Tuning a minibinder against a Rhodobacterales metal-binding protein

The target was a metal-binding protein from Rhodobacterales, and the sequence used may represent just one of its domains.

Target sequence: MTQGAANAPMSKDAQNRLLVCATCERVEGHTARQDCAVLRGALKQAGLSDAIEVDAVSCLGGCVAPVNISLQGQGRATYVFDGLDVKDAQPDIVTLSQKFLALDKGWIEDARPLGDLRNHLRARVPSFEL

The binder was a helical miniprotein of 79 residues.

Starting design: SLAEQEREFKELFNDIMDIFWELQPPDPKEQAKNQKKIQLIFQNKAEYVAKRKLYKNDPEKFKELLAEMKNFLEELRRQ

A model of the two together, with the target as the first chain:
Amino acid sequence: MTQGAANAPMSKDAQNRLLVCATCERVEGHTARQDCAVLRGALKQAGLSDAIEVDAVSCLGGCVAPVNISLQGQGRATYVFDGLDVKDAQPDIVTLSQKFLALDKGWIEDARPLGDLRNHLRARVPSFEL
Amino acid sequence: SLAEQEREFKELFNDIMDIFWELQPPDPKEQAKNQKKIQLIFQNKAEYVAKRKLYKNDPEKFKELLAEMKNFLEELRRQ
Repeated sequence: MTQGAANAPMSKDAQNRLLVCATCERVEGHTARQDCAVLRGALKQAGLSDAIEVDAVSCLGGCVAPVNISLQGQGRATYVFDGLDVKDAQPDIVTLSQKFLALDKGWIEDARPLGDLRNHLRARVPSFEL
Repeated sequence: SLAEQEREFKELFNDIMDIFWELQPPDPKEQAKNQKKIQLIFQNKAEYVAKRKLYKNDPEKFKELLAEMKNFLEELRRQ
């Protein structure tokens, strides 16, 4: 599990995860660990650390277009994005996270506020009907 | 020019990706009706990104890429 501020990050909304592909090819000197740290820092600065946990996974299926990330949550839609420079995408990933959390089922109908991130959508899957 | 070709790529890619988002309504039954187009965009998206990088210094190949994307976009809009 993540660390973060005392108490709050582990409690009620730990059912949302921002996943970083660990096996994606990266520019020399860049690692999945660094990407996770960048995203954790960005989420912390936006006040989202207690709602979204950052973790690495083996593969998200988009290795031909590295780097892949996914945003998922219980009862919410799942998104996969590919071809990202995580550092450059930070602001748009924060916007994605804010909209995702503000929506009961996480389905974003207007992608324009996501900026260039919207062009990196690999797949999205709606929440199971509730 | 190279700058014009890059701008045109971005515009075409935005249009294709806007359709990709539109083809995915939240109702899974409605989304399923679009599955073939979704799969085609998914496959071609990766190809276009790879070709953009490969042809960045080859204006004739880049022009071919842009024509390919225009044809695909027309196909998507046709039905």

The site centred on a stretch of the target running from a helix bearing R118 and N119, through L121, into a strand bearing R122 and R124. Target Y79, F81, D82 and W107 lay nearby. The binder met this surface with its first helix, the following loop and part of its second helix. All structures and binding effects described here were computed, and none was measured.

Each round applied one or more swaps to the baseline, the best design up to that point, and compared the result with it. Swaps always refer to binder residues.

Round 1 made the swaps Q24Y/K45G, and the binder was predicted to end up binding worse. Binder Q24, in the loop, had rested against target R124 and hydrogen bonded to it through its own backbone. Binder K45, on the second helix, had formed a salt bridge with target D82. Glycine cannot keep that bridge and tends to loosen helices, while tyrosine needs more room than glutamine. The variant had no reliable placement on the target, so either swap could have been responsible.

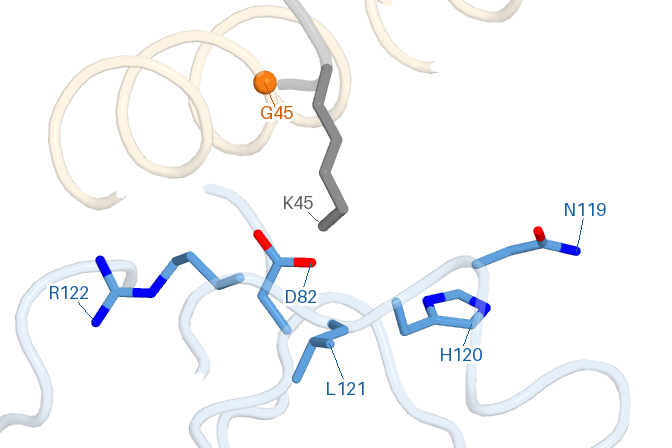
K45G is shown near target D82, L121 and R122, with the old side chain in gray, the new one in orange and target residues in blue. In every panel, a dashed line is a polar contact in that particular model; the description keeps to bonds found in a majority of the models.

As a variant of the baseline, D18R/F42Y in round 2 was predicted to be about as effective a binder. On the first helix, D18 had formed a salt bridge with target R118, which the like-charged arginine only grazed. On the second helix, F42 had hardly reached target R122, whereas tyrosine lay against it and made a hydrogen bond. A gain may have offset a loss, and the baseline stayed unchanged.

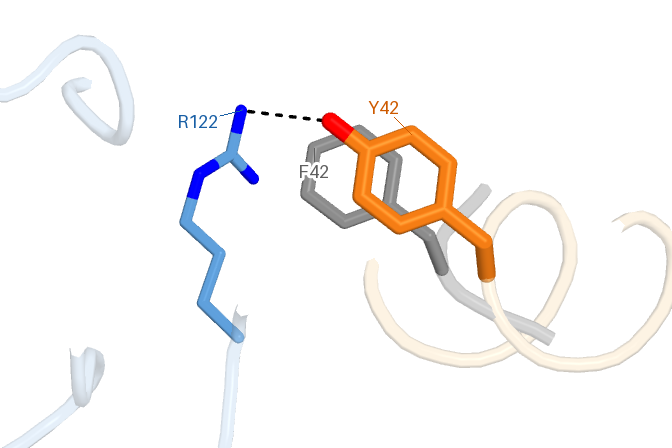
F42Y is shown with target R122.

Round 3 examined Q24R/K45F, which impaired predicted binding. Arginine brought a positive charge to the position beside target R124, and phenylalanine removed the charge that had paired with target D82. Both look electrostatically unfavorable, but no trustworthy complex emerged to show which mattered.

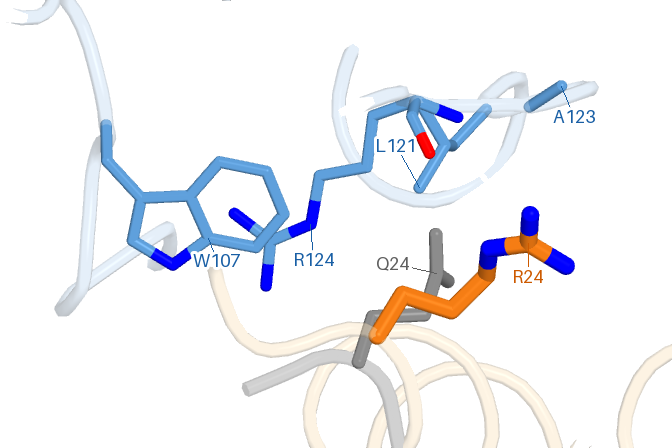
Q24R is shown near target W107, A123 and R124, with the variant laid onto the earlier design's pose.

With M17E/W21M in round 4, the binder was again expected to bind worse. On the first helix, M17 had leaned on target N119. W21 had nestled among target Y79, F81, A111, L114, R118, L121 and R124, hydrogen bonding to the backbone of R118 and, through its own backbone, to R124. Methionine has neither the broad ring nor the side-chain hydrogen bond donor of tryptophan. That was a plausible cause, though the new charge at position 17 could also have hurt, and the variant's position remained uncertain.

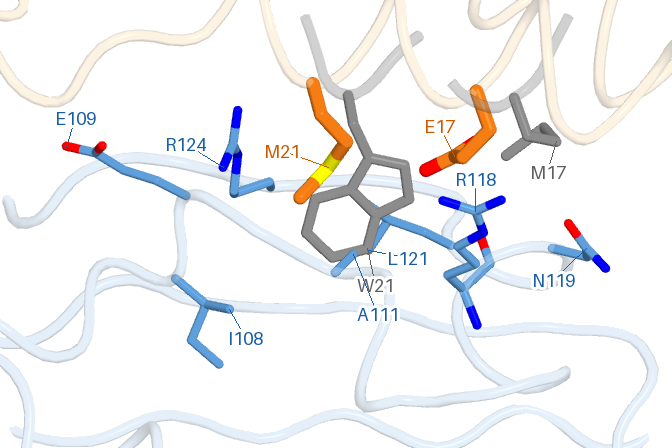
W21M and M17E are shown among target A111, R118, N119, L121 and R124.

The K45L/A46I variant of round 5 was a weaker predicted binder than the baseline. Leucine offered no charge to target D82, and isoleucine added bulk where A46 had made no lasting contact with the target. The complex could not be modelled with confidence, but the results suggested that this face of the second helix was a poor place for extra hydrophobic groups.

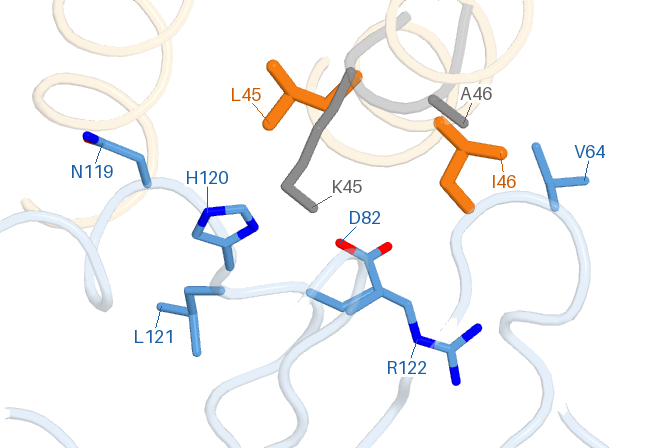
K45L and A46I are shown near target V64, D82 and R122.

Round 6 looked at Q24S alone, which reduced predicted binding and left no dependable binding geometry. Serine has the same backbone groups as glutamine, so in principle it could have kept the hydrogen bond to target R124. The loss therefore pointed to the side chain, whose length probably helped seat the loop against that arginine.

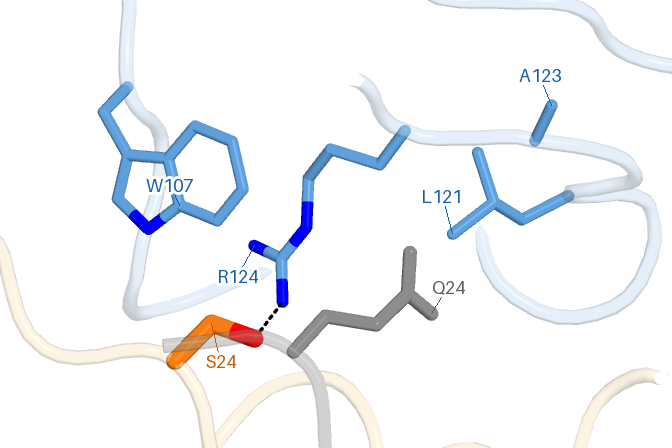
Q24S is shown near target W107, L121, A123 and R124.

As for A46N/K51R in round 7, the binder ended up with better predicted binding. Unlike alanine, N46 lightly brushed target D82 and R122, a charged patch that should suit a small polar amide. Position 51, also on the second helix, made no persistent target contact with either side chain. Such faint contacts did not explain the gain or show which swap produced it. Both were carried into the new baseline.

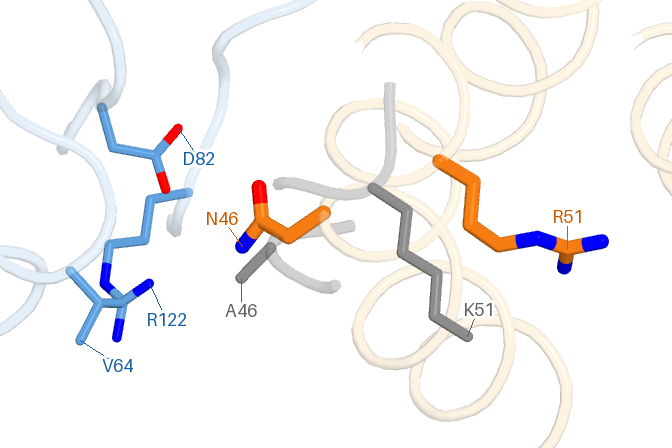
A46N and K51R are shown, along with target V64, D82 and R122.

Round 8 applied Q24S to this new baseline and gave a far weaker predicted binder. The shorter side chain again replaced the glutamine lying against target R124, and again the binder could not be placed reliably. The swaps on the second helix had evidently not made Q24 dispensable.

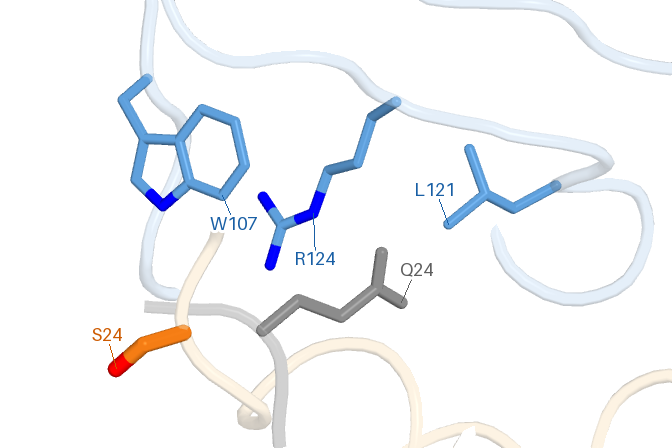
Q24S is shown near target W107, L121 and R124, with the variant superimposed on the earlier design's pose.

Round 9 turned to F13Y/Q24N, which severely impaired predicted binding. F13, on the first helix, had rested on target N119, and tyrosine added a hydroxyl to its ring. Asparagine kept the amide of Q24 but shortened its reach toward target R124 by one carbon. Both swaps were chemically modest, and without a credible model of the complex their effects could not be separated.

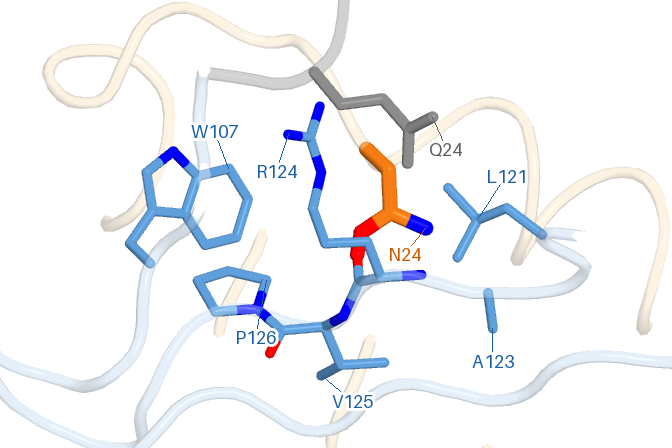
Q24N is shown near target W107, A123, R124 and P126.

With Q24E in round 10, the binder was predicted to bind far worse. Glutamate is nearly the same shape as glutamine, and its charge might seem ideal beside target R124, yet no convincing arrangement was found. Glutamate cannot donate a hydrogen bond as the amide can, and its charge is costly to bury. Together with the serine results, this suggested that the position needed both length and a neutral polar tip.

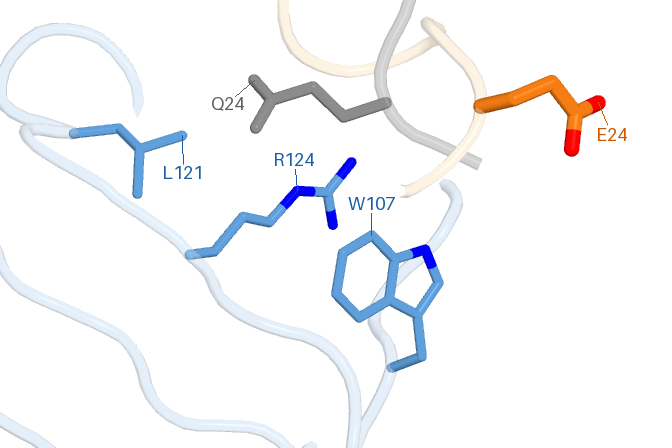
Q24E is shown near target W107, L121 and R124, with the variant overlaid on the earlier design's pose.

As a variant of the baseline, F20V in round 11 was a weaker binder in the prediction. The ring of F20, on the first helix, had packed against target L121, which the smaller valine scarcely reached. Binder Q24 gained a hydrogen bond to target R124, but that apparently did not make up for the lost hydrophobic contact. Valine is also less comfortable in a helix.

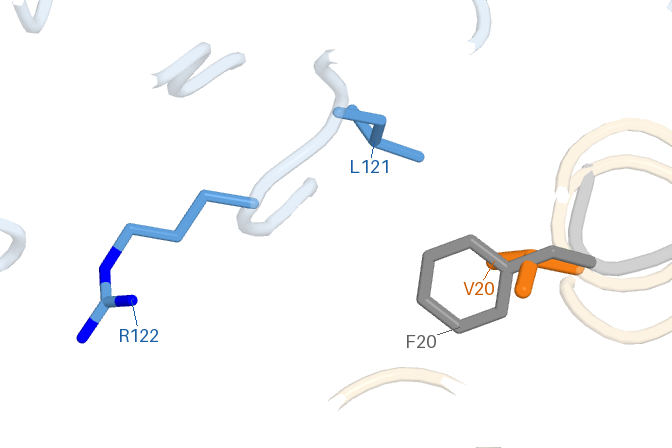
F20V is shown with target L121 and R122.

Round 12 examined D18K/P26F, which lowered predicted binding. Lysine reversed the charge facing target R118, while phenylalanine replaced a loop proline that had sat against target W107. Proline both restrains a loop and fits well against aromatic rings. Since a charge reversal at position 18 had been tolerated alongside F42Y, suspicion fell partly on P26F, but the variant's placement was too uncertain to settle it.

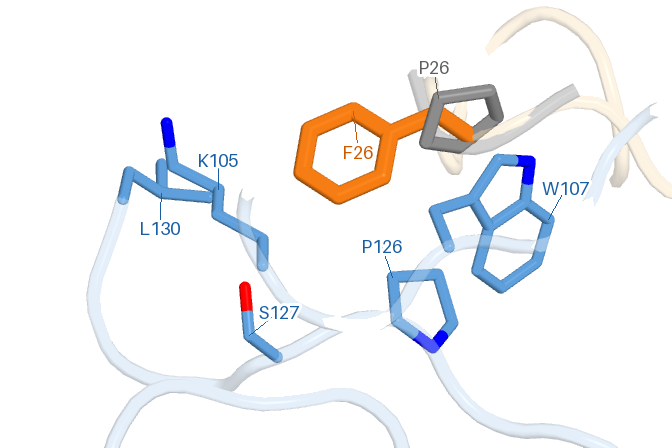
P26F is shown near target W107, P126 and L130.

As for D27W in round 13, the binder ended up with far worse predicted binding and no well-defined position. D27, in the loop, had only skimmed target L130, so lost contacts did not explain the drop. Aspartate just ahead of a helix often stabilizes its first turn, and tryptophan may have removed that support or crowded the target.

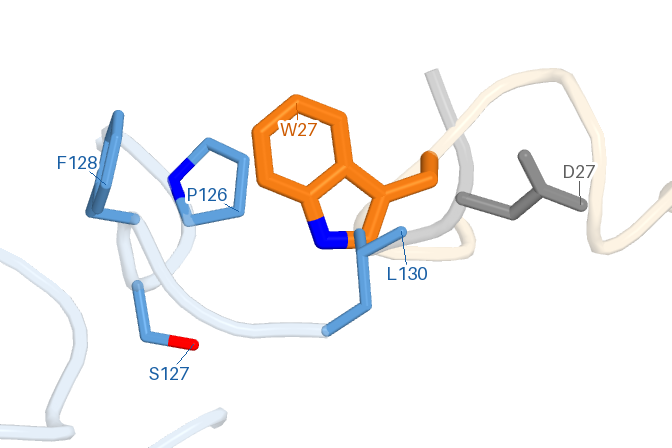
D27W is shown near target P126, S127, F128 and L130.

F13Y alone, in round 14, made a weaker predicted binder than the baseline. The added hydroxyl may have been hard to accommodate where the ring met target N119, though no reliable structure was available to check. The drop was smaller than with F13Y/Q24N on the same baseline, suggesting that Q24N had added a penalty of its own.

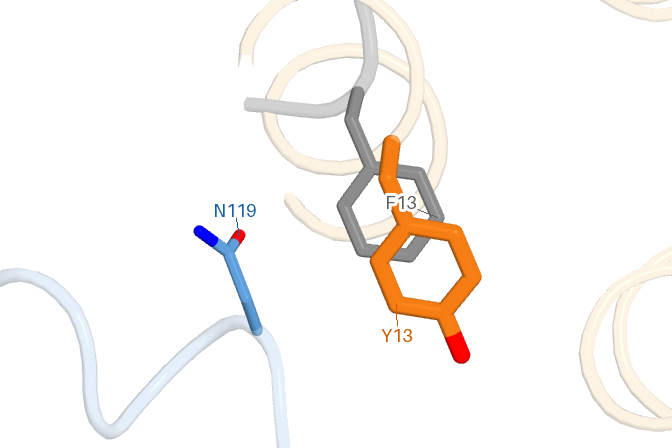
F13Y is shown with target N119.

Round 15 looked at F20I/K45Y, which sharply reduced predicted binding. In this baseline, K45 both paired with target D82 and hydrogen bonded to the backbone of target L121. Tyrosine lacks the charged, flexible tip suited to that double role. Isoleucine, like valine earlier, put a branched side chain in place of the ring against L121. The binder found no dependable position, and both swaps may have contributed.

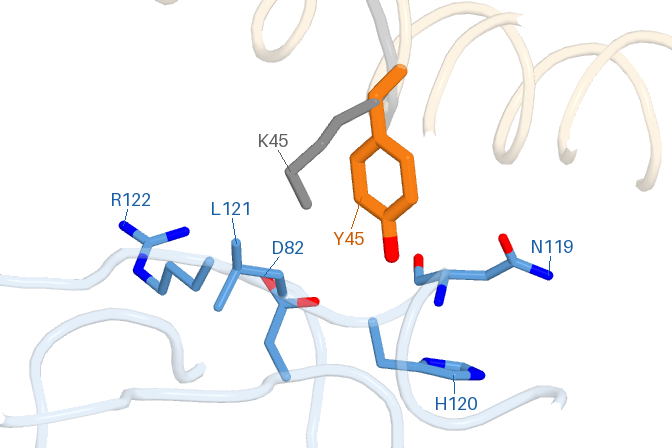
K45Y is shown near target D82, L121 and R122, with the variant laid onto the earlier design's pose.

With P25G/F62M in round 16, the binder was predicted to bind better. P25 had only brushed target W107, and glycine lightly touched both W107 and P126. Position 62, on the third helix, had no steady target contact before or after. Elsewhere, binder F20 settled against target R122, binder Q24 gained a hydrogen bond to the backbone of target R124, and binder P28 packed against target P126, while binder W21 lost contact with target I108. A more flexible loop may have allowed this adjustment, but repacking around M62 could also have mattered. Both swaps joined the baseline.

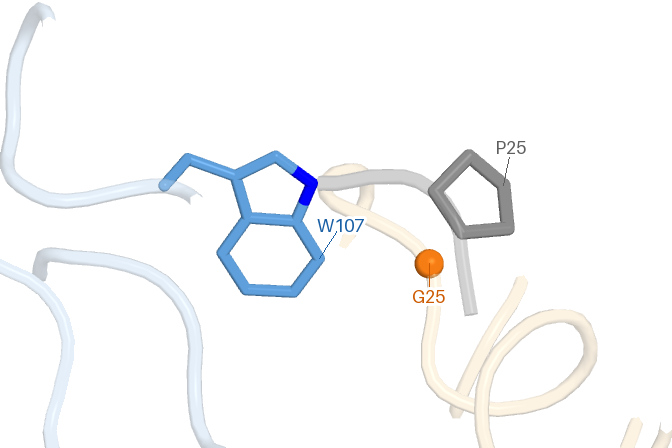
P25G is shown with target W107.

As a variant of that baseline, F42N in round 17 was a far stronger predicted binder. By then F42 lay against target R122. Asparagine kept that contact and added a hydrogen bond to the backbone of R122. A short amide is well suited to the exposed backbone of a strand, which probably accounted for the gain. Tyrosine had also hydrogen bonded to R122, though not to its backbone, and its own effect had never been isolated. F42N was carried forward.

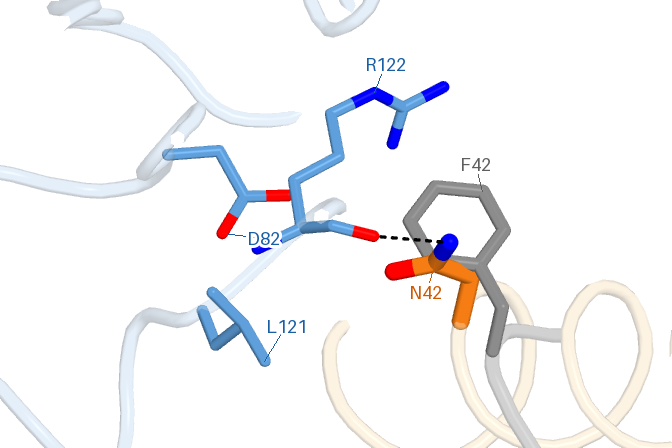
F42N is shown near target D82, L121 and R122.

Round 18 examined F20Y/W21H, which greatly impaired predicted binding. Tyrosine added a polar group to the ring lying on target L121 and R122. Histidine could in principle still donate a hydrogen bond to the backbone of target R118, but would fill much less of the space among target Y79, A111, L114 and L121. No trustworthy complex resulted, and neither swap could be singled out.

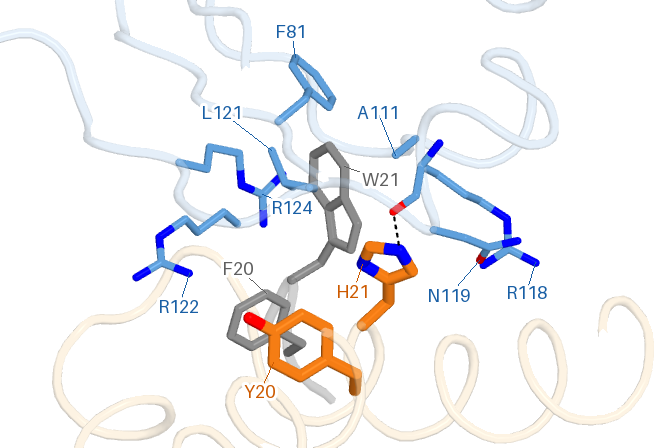
W21H and F20Y are shown among target A111, R118, L121, R122 and R124.

The best design overall was the one from round 17, carrying P25G/F42N/A46N/K51R/F62M. It was predicted to bind far better than the starting design, and its interface was modelled with confidence.

Final design: SLAEQEREFKELFNDIMDIFWELQGPDPKEQAKNQKKIQLINQNKNEYVARRKLYKNDPEKMKELLAEMKNFLEELRRQ

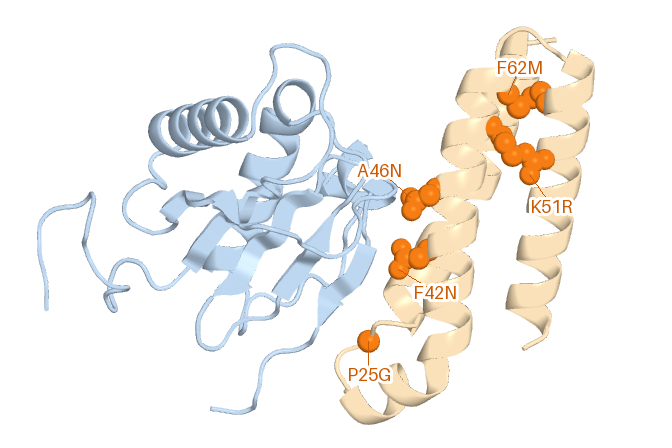
The whole final complex is shown with the target in pale blue, the binder in pale orange and the side chains that differ from the start as orange spheres.

Taken together, the predictions favored a hydrophobic anchor on the binder's first helix. W21 occupied the space around target Y79, A111, L114, R118 and L121, with F20 beside it on target L121 and R122. Binder F13, N14 and M17 gathered around target N119. Binder D18 paired with target R118, although the need for that bridge was never tested alone.

Beyond the anchor, the predictions favored polar side chains able to reach the target's backbone. Binder Q24 and Q31 bonded to the backbone of target R124, N42 to that of R122, and K45 to that of L121 while also pairing with D82. The clearest evidence supported glutamine at 24 and asparagine at 42. Binder P26 and P28 rested on target W107 and P126, and glycine at 25 was favored together with M62, as was N46 together with R51.

The predictions disfavored shortening or charging Q24, shrinking F20, adding a hydroxyl to F13 and placing tryptophan at 27. Every variant that replaced W21, P26 or K45 also lost predicted binding, though always with a second swap present, so keeping those residues was the cautious reading.